# Nanobody variants against a bacterial GntR family transcriptional regulator

Target, a GntR family transcriptional regulator: MGAPISPSDIHSVLLTESNTIYNRLLSDITSGVLSSGDRLVTTQLAELYDSSINPVREALKQLEGEGFVTFQKNSGARVTQFEYATMRDVFELLQLLEPYFLQWFVDHYTDDQISRLRDIAKWMRQLDTSDFAGFRELDTAFHWHMYRNHYNKSAVQLWRQKKLVLQAMHANLAISKRRFVDAIDEHDEMLDLIASDQADAAIDALRQHIRCSGDYWQKVLAK

Starting nanobody (numbered sequentially, not by an antibody scheme): QVQLVESGGGLVQAGGSLRLSCAASGFFVFLFVMGWYRQAPGKQRELVAAIDIDDITIYGDSVKGRFTISRGNAKNTVYLQMNSLSVEDTAVYYCARGFFGVGLGDFPSSIFYWGQGTQVTVSS

In silico complex, binder last:
């Protein structure tokens, strides 16, 4: 069972429907408060949220459909046990989706969008190298800003769901100082290529960035 | 750890102004939909204002034209400028953060992180 619910969370339940329970569970899973394989007992969650059982069950079923929860006969719901193969499959999908989004972004970006990306990259450079949560948040934001306005909303939603799976998989893991700095350098290089309208080179840099991230996490999780 | 700390509340005469601040830690305010809610005694918490990552804003009908939401990214702080206050604005005001990737339309259903609130009291 994860961390206890704060008093402010009780107020949220009183103001909300099953979507708030869904968002609480998703946040706890992606932040690592609820870890891979953790048991999700519906009656205990209902008591914690001061809710009836049906909204909790609805939220758990939605999370199952999105890959964050599994149901097993006779043992109920659990946070998905994220295996090495899950991480590999997600990175293969990112290699398909992110270049597709980036080509469109290079063709349509505005000066304001580039300025926001430079701000995010600047904030990443200013992070303490032990601020892994800040790193993940800004890394995700960098990619989100490049992709969020793409016209294919189904693909964008799929990317968001898979990115959240990755966050859940390594929420409690440290990032080496070398990978931390290398990733930031990769973002700066990619942004410079985008801003100079070098689409092919920017996409190559993105593919290498995704490959380096996948290789890094494969090594970390294989141990 | 996500924390939201409101300040700037207090007693003010009708027609006056206040500026509320919400200092954020554990995340960057420019990456999320941020908003202000209020709760008057005996009433449900209601949306006052929200601002998305593109600085597009929405306001509750009763405050539109009088209140302005903004953020100072360098200070990682969200503001609510409240002008032309009336006794109906008396409430506890709460800062709120949406979930990653959620826009203004879904912001109310995505709120999980709240501040502790700051009291605003408008005297006639």
């Amino acid at each position: 069972m994860g961390a206890p619910i704060s008093p402010s969370d009780i107020h949220s339940v009183l103001l909300t429907e099953s979507n708030t329970i869904y968002n609480r569970l998703l946040s706890d899973i992606t932040s690592g408060v609820l870890s891979s394989g953790d048991r999700l007992v519906t009656t205990q969650l209902a008591e914690l949220y001061d809710s009836s059982i049906n909204p909790v069950r609805e939220a758990l079923k939605q999370l199952e459909g999105e890959g964050f929860v599994t149901f097993q006969k006779n043992s109920g719901a659990r946070v998905t046990q994220f295996e090495y193969a899950t991480m590999r499959d997600v990175f293969e999908l990112l290699q398909l989706l992110e270049p597709y989004f980036l080509q469109w972004f290079v063709d349509h970006y505005t000066d304001d969008q580039i300025s926001r990306l430079r701000d995010i990259a600047k904030w990443m450079r200013q992070l303490d190298t032990s601020d892994f949560a800040g790193f993940r948040e800004l890394d995700t934001a960098f990619h989100w800003h490049m992709y969020r306005n793409h016209y294919n909303k189904s693909a964008v939603q799929l990317w968001r769901q898979k990115k959240l799976v990755l966050q859940a998989m390594h929420a409690n893991l440290a990032i080496s100082k070398r990978r931390f700095v290398d990733a930031i350098d990769e973002h700066d290089e990619m942004l410079d290529l985008i801003a100079s309208d070098q689409a092919d080179a920017a996409i190559d840099a993105l593919r290498q960035h995704i490959r380096c991230s996948g290789d890094y996490w494969q090594k970390v999780l294989a141990k | 750890q996500v924390q939201l700390v409101e300040s700037g509340g207090g007693l003010v005469q009708a027609g006056g102004s206040l500026r509320l601040s919400c200092a954020a830690s554990g995340f960057f305010v420019f990456l999320f939909v941020m908003g202000w809610y209020r709760q008057a005694p005996g009433k449900q918490r209601e949306l006052v204002a929200a601002i998305d990552i593109d600085d597009i804003t929405i306001y509750g009908d009763s405050v539109k034209g009088r209140f302005t939401i903004s953020r100072g990214n360098a200070k990682n702080t969200v503001y609510l400028q409240m002008n032309s206050l009336s006794v109906e604005d008396t409430a506890v005001y709460y800062c709120a953060r949406g979930f990653f990737g959620v826009g203004l339309g879904d912001f109310p259903s995505s709120i999980f992180y709240w501040g502790q609130g700051t009291q605003v009291t408008v005297s006639s």

All structures and binding effects described here were predicted computationally, and none was measured.

## 1. D54Q

The first candidate carried D54Q in the nanobody's CDR2, where the aspartate formed salt bridges with target residues R116 and R148. Predicted affinity decreased relative to the starting design, which remained the current lead. The variant could not be placed reliably on the target, but a neutral amide was probably a poor substitute for a negative charge beside these arginines.

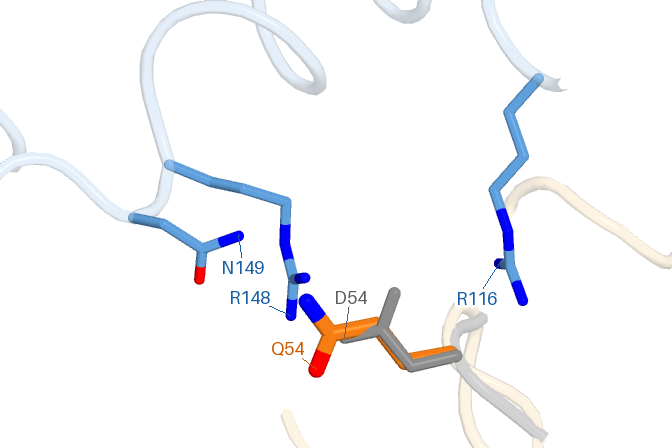
D54Q laid onto the starting design's pose, with the old side chain in gray, the new one in orange and target residues R116, R148 and N149 in blue. The close-ups each come from a single predicted structure, whose polar contacts are dashed; the text follows the consensus of the predictions, so the two can differ.

## 2. F99N

In CDR3, F99N replaced an aromatic ring that rested against the target's L26 and S27 with a small polar amide. This candidate was predicted to bind worse and was set aside. Its binding geometry was uncertain, although the loss of nonpolar contact with L26 offered a plausible explanation.

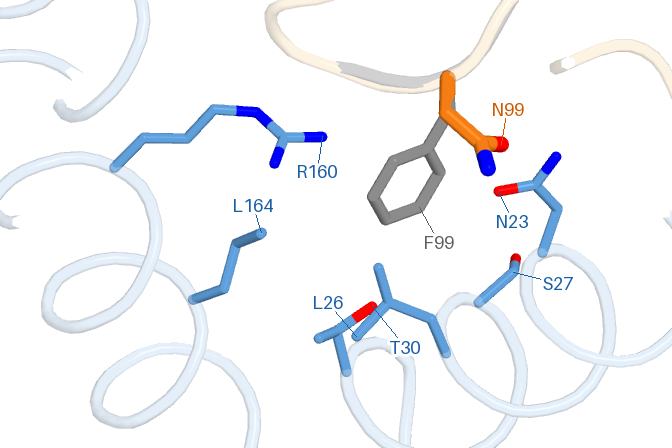
F99N with target residues N23, L26, S27, T30, R160 and L164.

## 3. D55Q

D55Q neutralized the CDR2 aspartate that paired with target R116. Predicted affinity was essentially unchanged, and the current lead was retained. Q55 made no persistent contact with the target, suggesting that the salt bridge at this position contributed less than the charge at neighboring position 54.

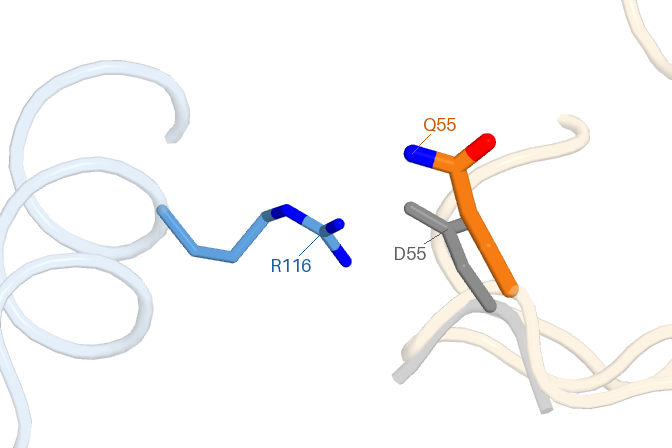
D55Q with target residue R116.

## 4. P108G

P108G exchanged a rigid CDR3 proline, which had no stable target contact, for flexible glycine. The mutation was expected to leave affinity about the same and was not adopted. G108 grazed target L15, and the binder's S109 gained contact with target N19. The loop apparently did not depend on the constraint imposed by proline.

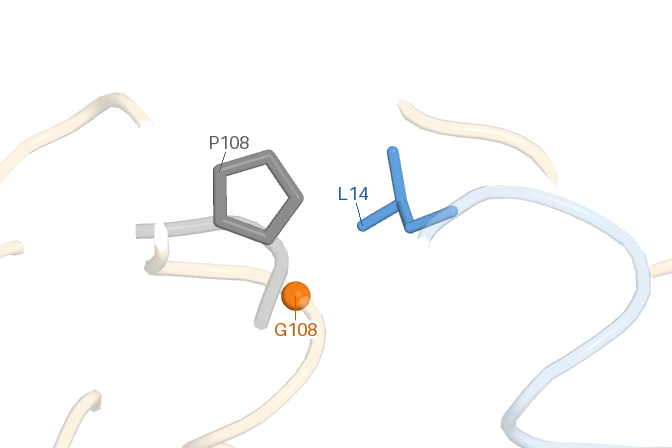
P108G with target residue L14.

## 5. F112K

The CDR3 residue F112 lay against target R24, and F112K substituted a positively charged lysine. The result was a predicted loss of affinity, so the starting design stayed in place. No dependable model of the complex emerged. Repulsion between the lysine and R24 was a reasonable, though unconfirmed, cause.

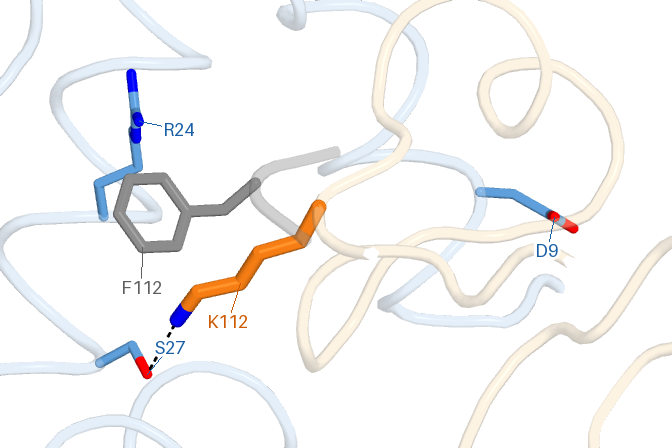
F112K with target residues D9, R24 and S27.

## 6. S110A

S110A removed the hydroxyl from a CDR3 serine that only brushed target N23. It was predicted to diminish binding and was not carried forward. The variant's position on the target was unresolved, and so slight an original contact did not explain the loss. The hydroxyl may have helped to maintain the shape of the loop.

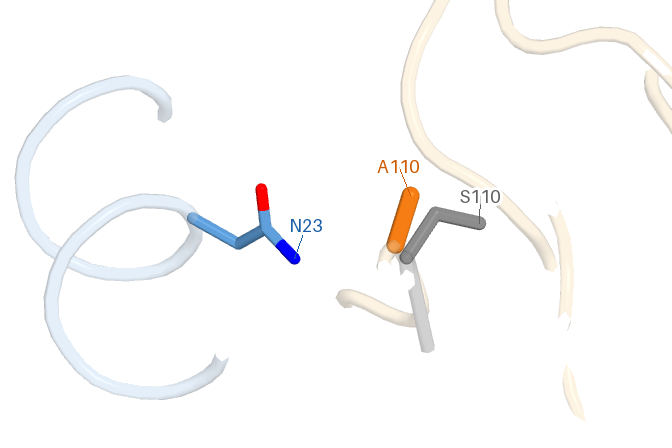
S110A with target residue N23.

## 7. D55N

D55N replaced the CDR2 aspartate bridged to target R116 with an amide of similar size. Neither a gain nor a loss was predicted, and the current lead stood. N55 kept only marginal contact with R116, while the binder's F99 gained contact with target R160. Together with D55Q, this suggested that the charge at position 55 was dispensable.

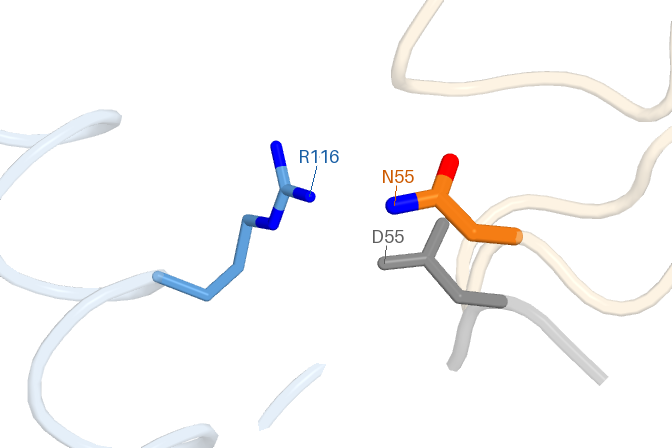
D55N with target residue R116.

## 8. L31A

In CDR1, L31A shortened a leucine that contacted E137 and A141 on a target helix. Predicted affinity increased, and this candidate became the current lead. A31 only skimmed A141, but the binder's F30 now reached target R116, and its F100 reached target W159. Removing bulk beside the helix may have allowed the surrounding aromatic residues to settle more favorably.

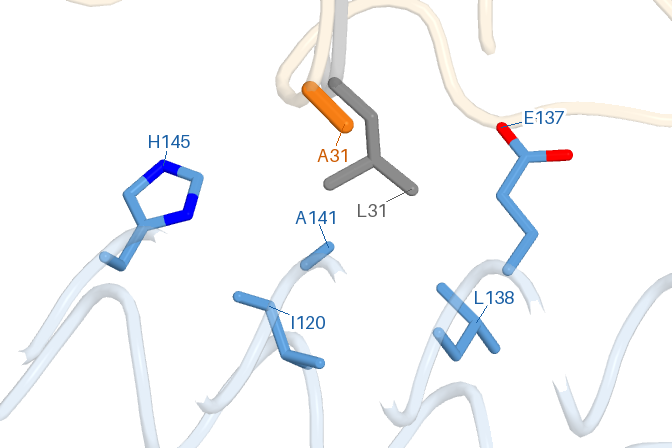
L31A with target residues I120, E137, L138, A141 and H145.

## 9. D54E

D54E lengthened the acidic CDR2 side chain that, in the current lead, formed a salt bridge with target R148. The mutation was expected to enhance affinity and was kept alongside L31A. E54 preserved the salt bridge and added a hydrogen bond to target N149. In CDR1, F28 gained contact with target L127, whereas F30 lost contact with target R116. Read with D54Q, the result suggested that negative charge mattered here, and that extra reach helped provided the charge remained.

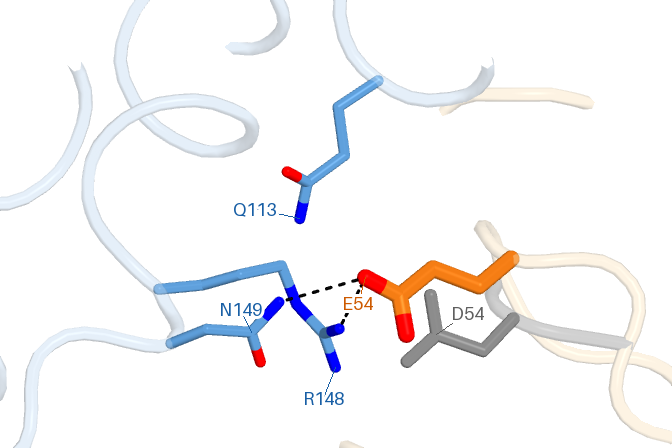
D54E with target residues Q113, R148 and N149.

## 10. F112D

F112D put a short acidic side chain in place of the CDR3 phenylalanine, which by then contacted target N23, R24 and S27. A large predicted gain followed, making this candidate the current lead. D112 stayed against N23 and S27 and formed a hydrogen bond with the latter. Elsewhere, the binder's E54 hydrogen-bonded to target Q113, while its F99 side chain and G101 backbone engaged target R160. Binder residues F28, F30 and F100 lost contact with target L127, I120 and L164, respectively.

The contrast with lysine suggested that this polar patch near R24 preferred a negative charge, although no salt bridge to R24 was modelled. The changes elsewhere in the interface may also have contributed.

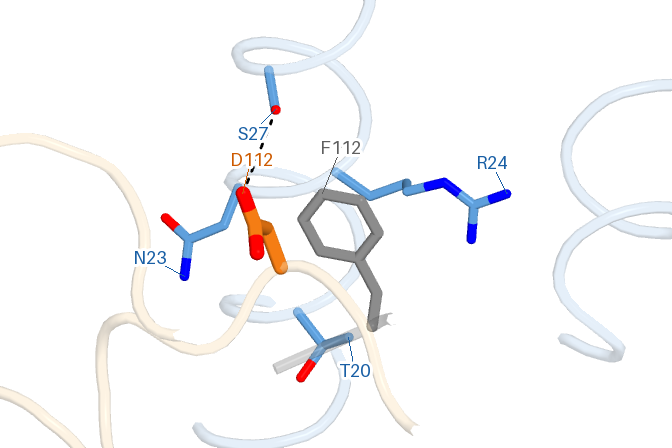
F112D with target residues T20, N23, R24 and S27.

## 11. F99L

F99L substituted a smaller, aliphatic side chain for the CDR3 ring that now touched target L26, S27, R160 and L164. It was predicted to boost binding and joined the mutations in the current lead. L99 sat against target N23 and L26. The binder's F100 gained packing against target R160, while G101 lost its backbone hydrogen bond to that arginine. Leucine probably fitted more comfortably than phenylalanine while preserving the hydrophobic character that asparagine lacked.

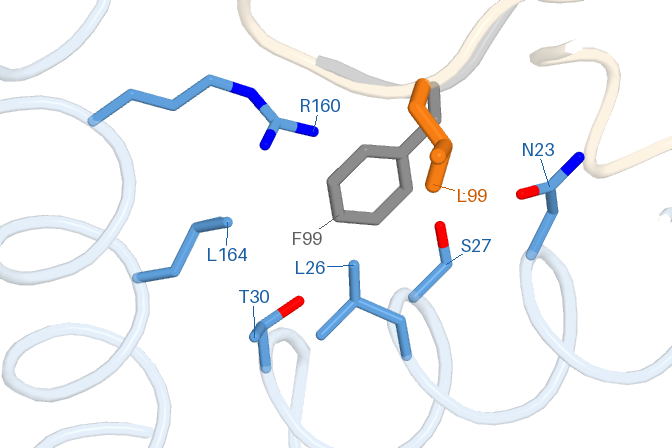
F99L with target residues N23, L26, S27, T30, R160 and L164.

## 12. F100W

F100W enlarged a CDR3 aromatic residue that nestled among target T140, W144, W159 and R160 and hydrogen-bonded to R160 through its backbone. Predicted affinity stayed about level, so phenylalanine was retained. W100 kept these interactions and extended to target K163 and L164. Hydrogen bonds also appeared from the binder's G101 backbone to R160 and from its Y113 to target R24. The added contacts brought no evident advantage, perhaps because phenylalanine already covered the most useful surface.

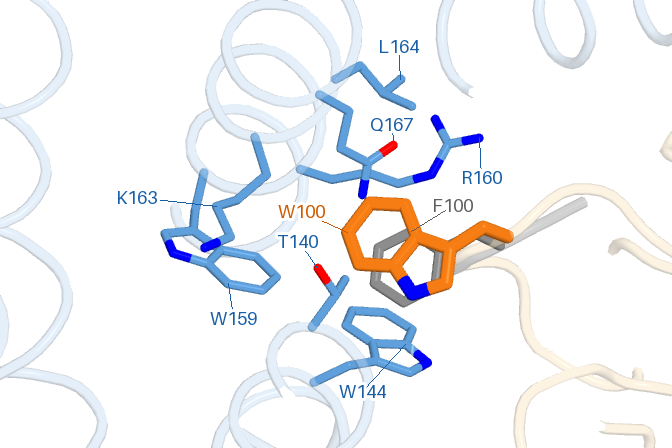
F100W with target residues T140, W144, W159, R160, K163, L164 and Q167.

## 13. P108V

In the current lead, P108 of CDR3 rested on target I10, and P108V replaced it with a branched hydrophobic residue. The candidate was predicted to bind about equally well and was not taken further. V108 made only glancing contacts with target I10, V13 and L15, and the binder's Y113 gained a hydrogen bond to target R24. As with glycine, the position appeared tolerant of substitution.

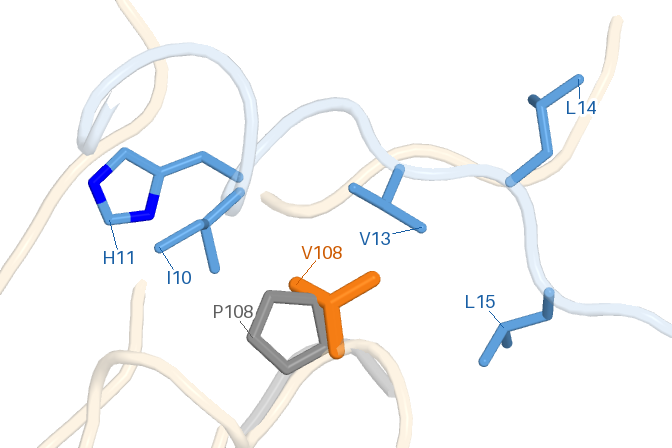
P108V with target residues I10, H11, V13, L14 and L15.

## 14. L99H

L99H introduced a polar imidazole ring where the CDR3 leucine met target N23 and L26. This mutation was expected to reduce affinity sharply, and leucine was kept. H99 touched the same residues, but the nanobody shifted on the target, with F28 losing contact with target G134 and F100 no longer packing against target R160. Like the asparagine result, this pointed to a cost for placing a polar group against L26.

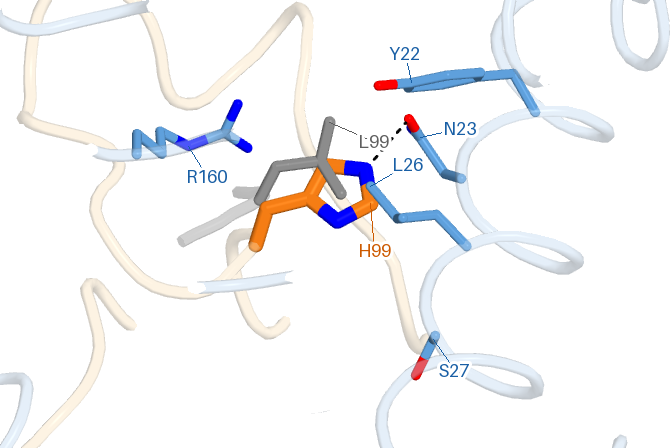
L99H with target residues Y22, N23, L26, S27 and R160.

## 15. I53V

I53V trimmed a CDR2 isoleucine that lay against target W144, H145 and R148. No appreciable change in affinity was predicted, leaving the current lead as it was. V53 retained H145 and R148, lost W144 and made a backbone hydrogen bond to target R116. Either branched hydrophobic side chain seemed adequate for this surface.

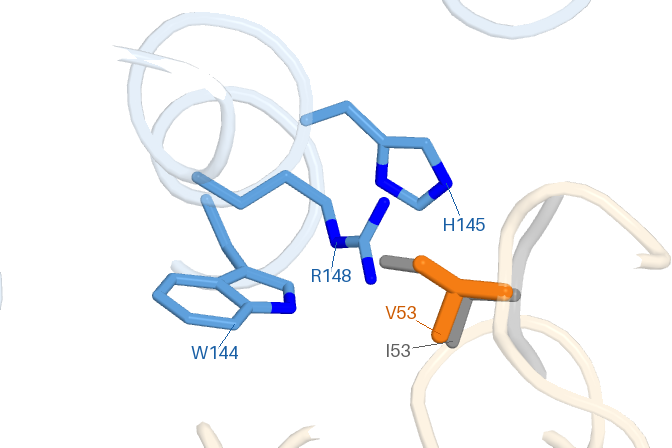
I53V with target residues W144, H145 and R148.

## 16. S109D

S109D added a negative charge at a CDR3 position whose backbone hydrogen-bonded to target N19 and N23. Predicted binding was comparable to that of the current lead, and the mutation was not adopted. D109 kept the bond to N23 but lost the one to N19. Because this residue engaged the target through its main chain, the identity of its side chain may have mattered little.

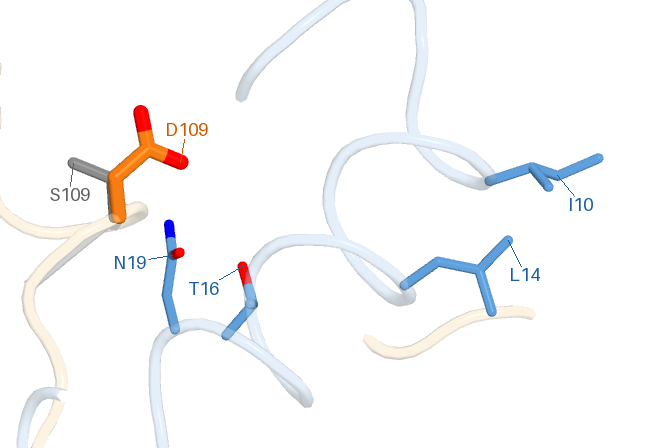
S109D with target residues I10, L14, T16 and N19.

## The best design and the preferences of the target

The best design overall was candidate 11, L31A+D54E+F99L+F112D. Its interface was modelled with confidence, and it was predicted to bind far better than the starting nanobody.

Final sequence: QVQLVESGGGLVQAGGSLRLSCAASGFFVFAFVMGWYRQAPGKQRELVAAIDIEDITIYGDSVKGRFTISRGNAKNTVYLQMNSLSVEDTAVYYCARGLFGVGLGDFPSSIDYWGQGTQVTVSS

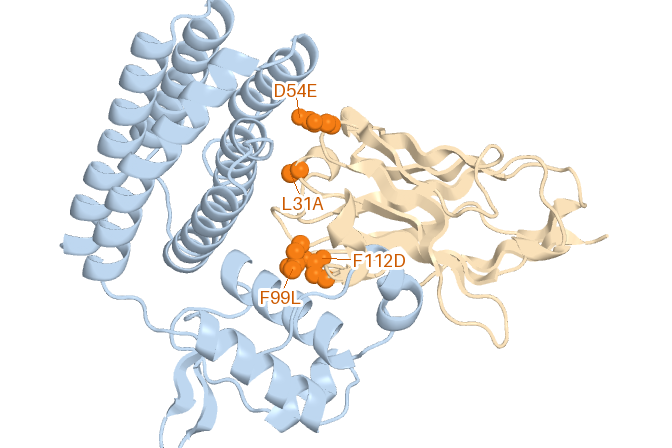
The final complex, with the target in pale blue, the nanobody in pale orange and the side chains changed by L31A+D54E+F99L+F112D as orange spheres.

In CDR3, the predictions favored a moderately sized hydrophobic residue at position 99 against target L26, and an aromatic ring at 100 among target W144, W159 and R160. They also favored aspartate at 112, hydrogen-bonded to target S27, which gave the largest predicted gain. Serine was preferred to alanine at 110, while 108 and 109 accepted the substitutions tried.

In CDR2, the predictions favored an acidic residue at 54, preferably glutamate, facing target R148 and N149. Either isoleucine or valine served at 53, and position 55 did not appear to need its charge. In CDR1, a small residue was preferred at 31. The nearby F28, F30 and F32 covered the target surface around W123, E137 and L138, although their importance was not tested by mutation.

The predictions argued against polar residues at 99, a positive charge at 112, loss of the charge at 54 and the bulk of leucine at 31. Overall, they rewarded a local match of size, polarity and charge more consistently than additional contacts.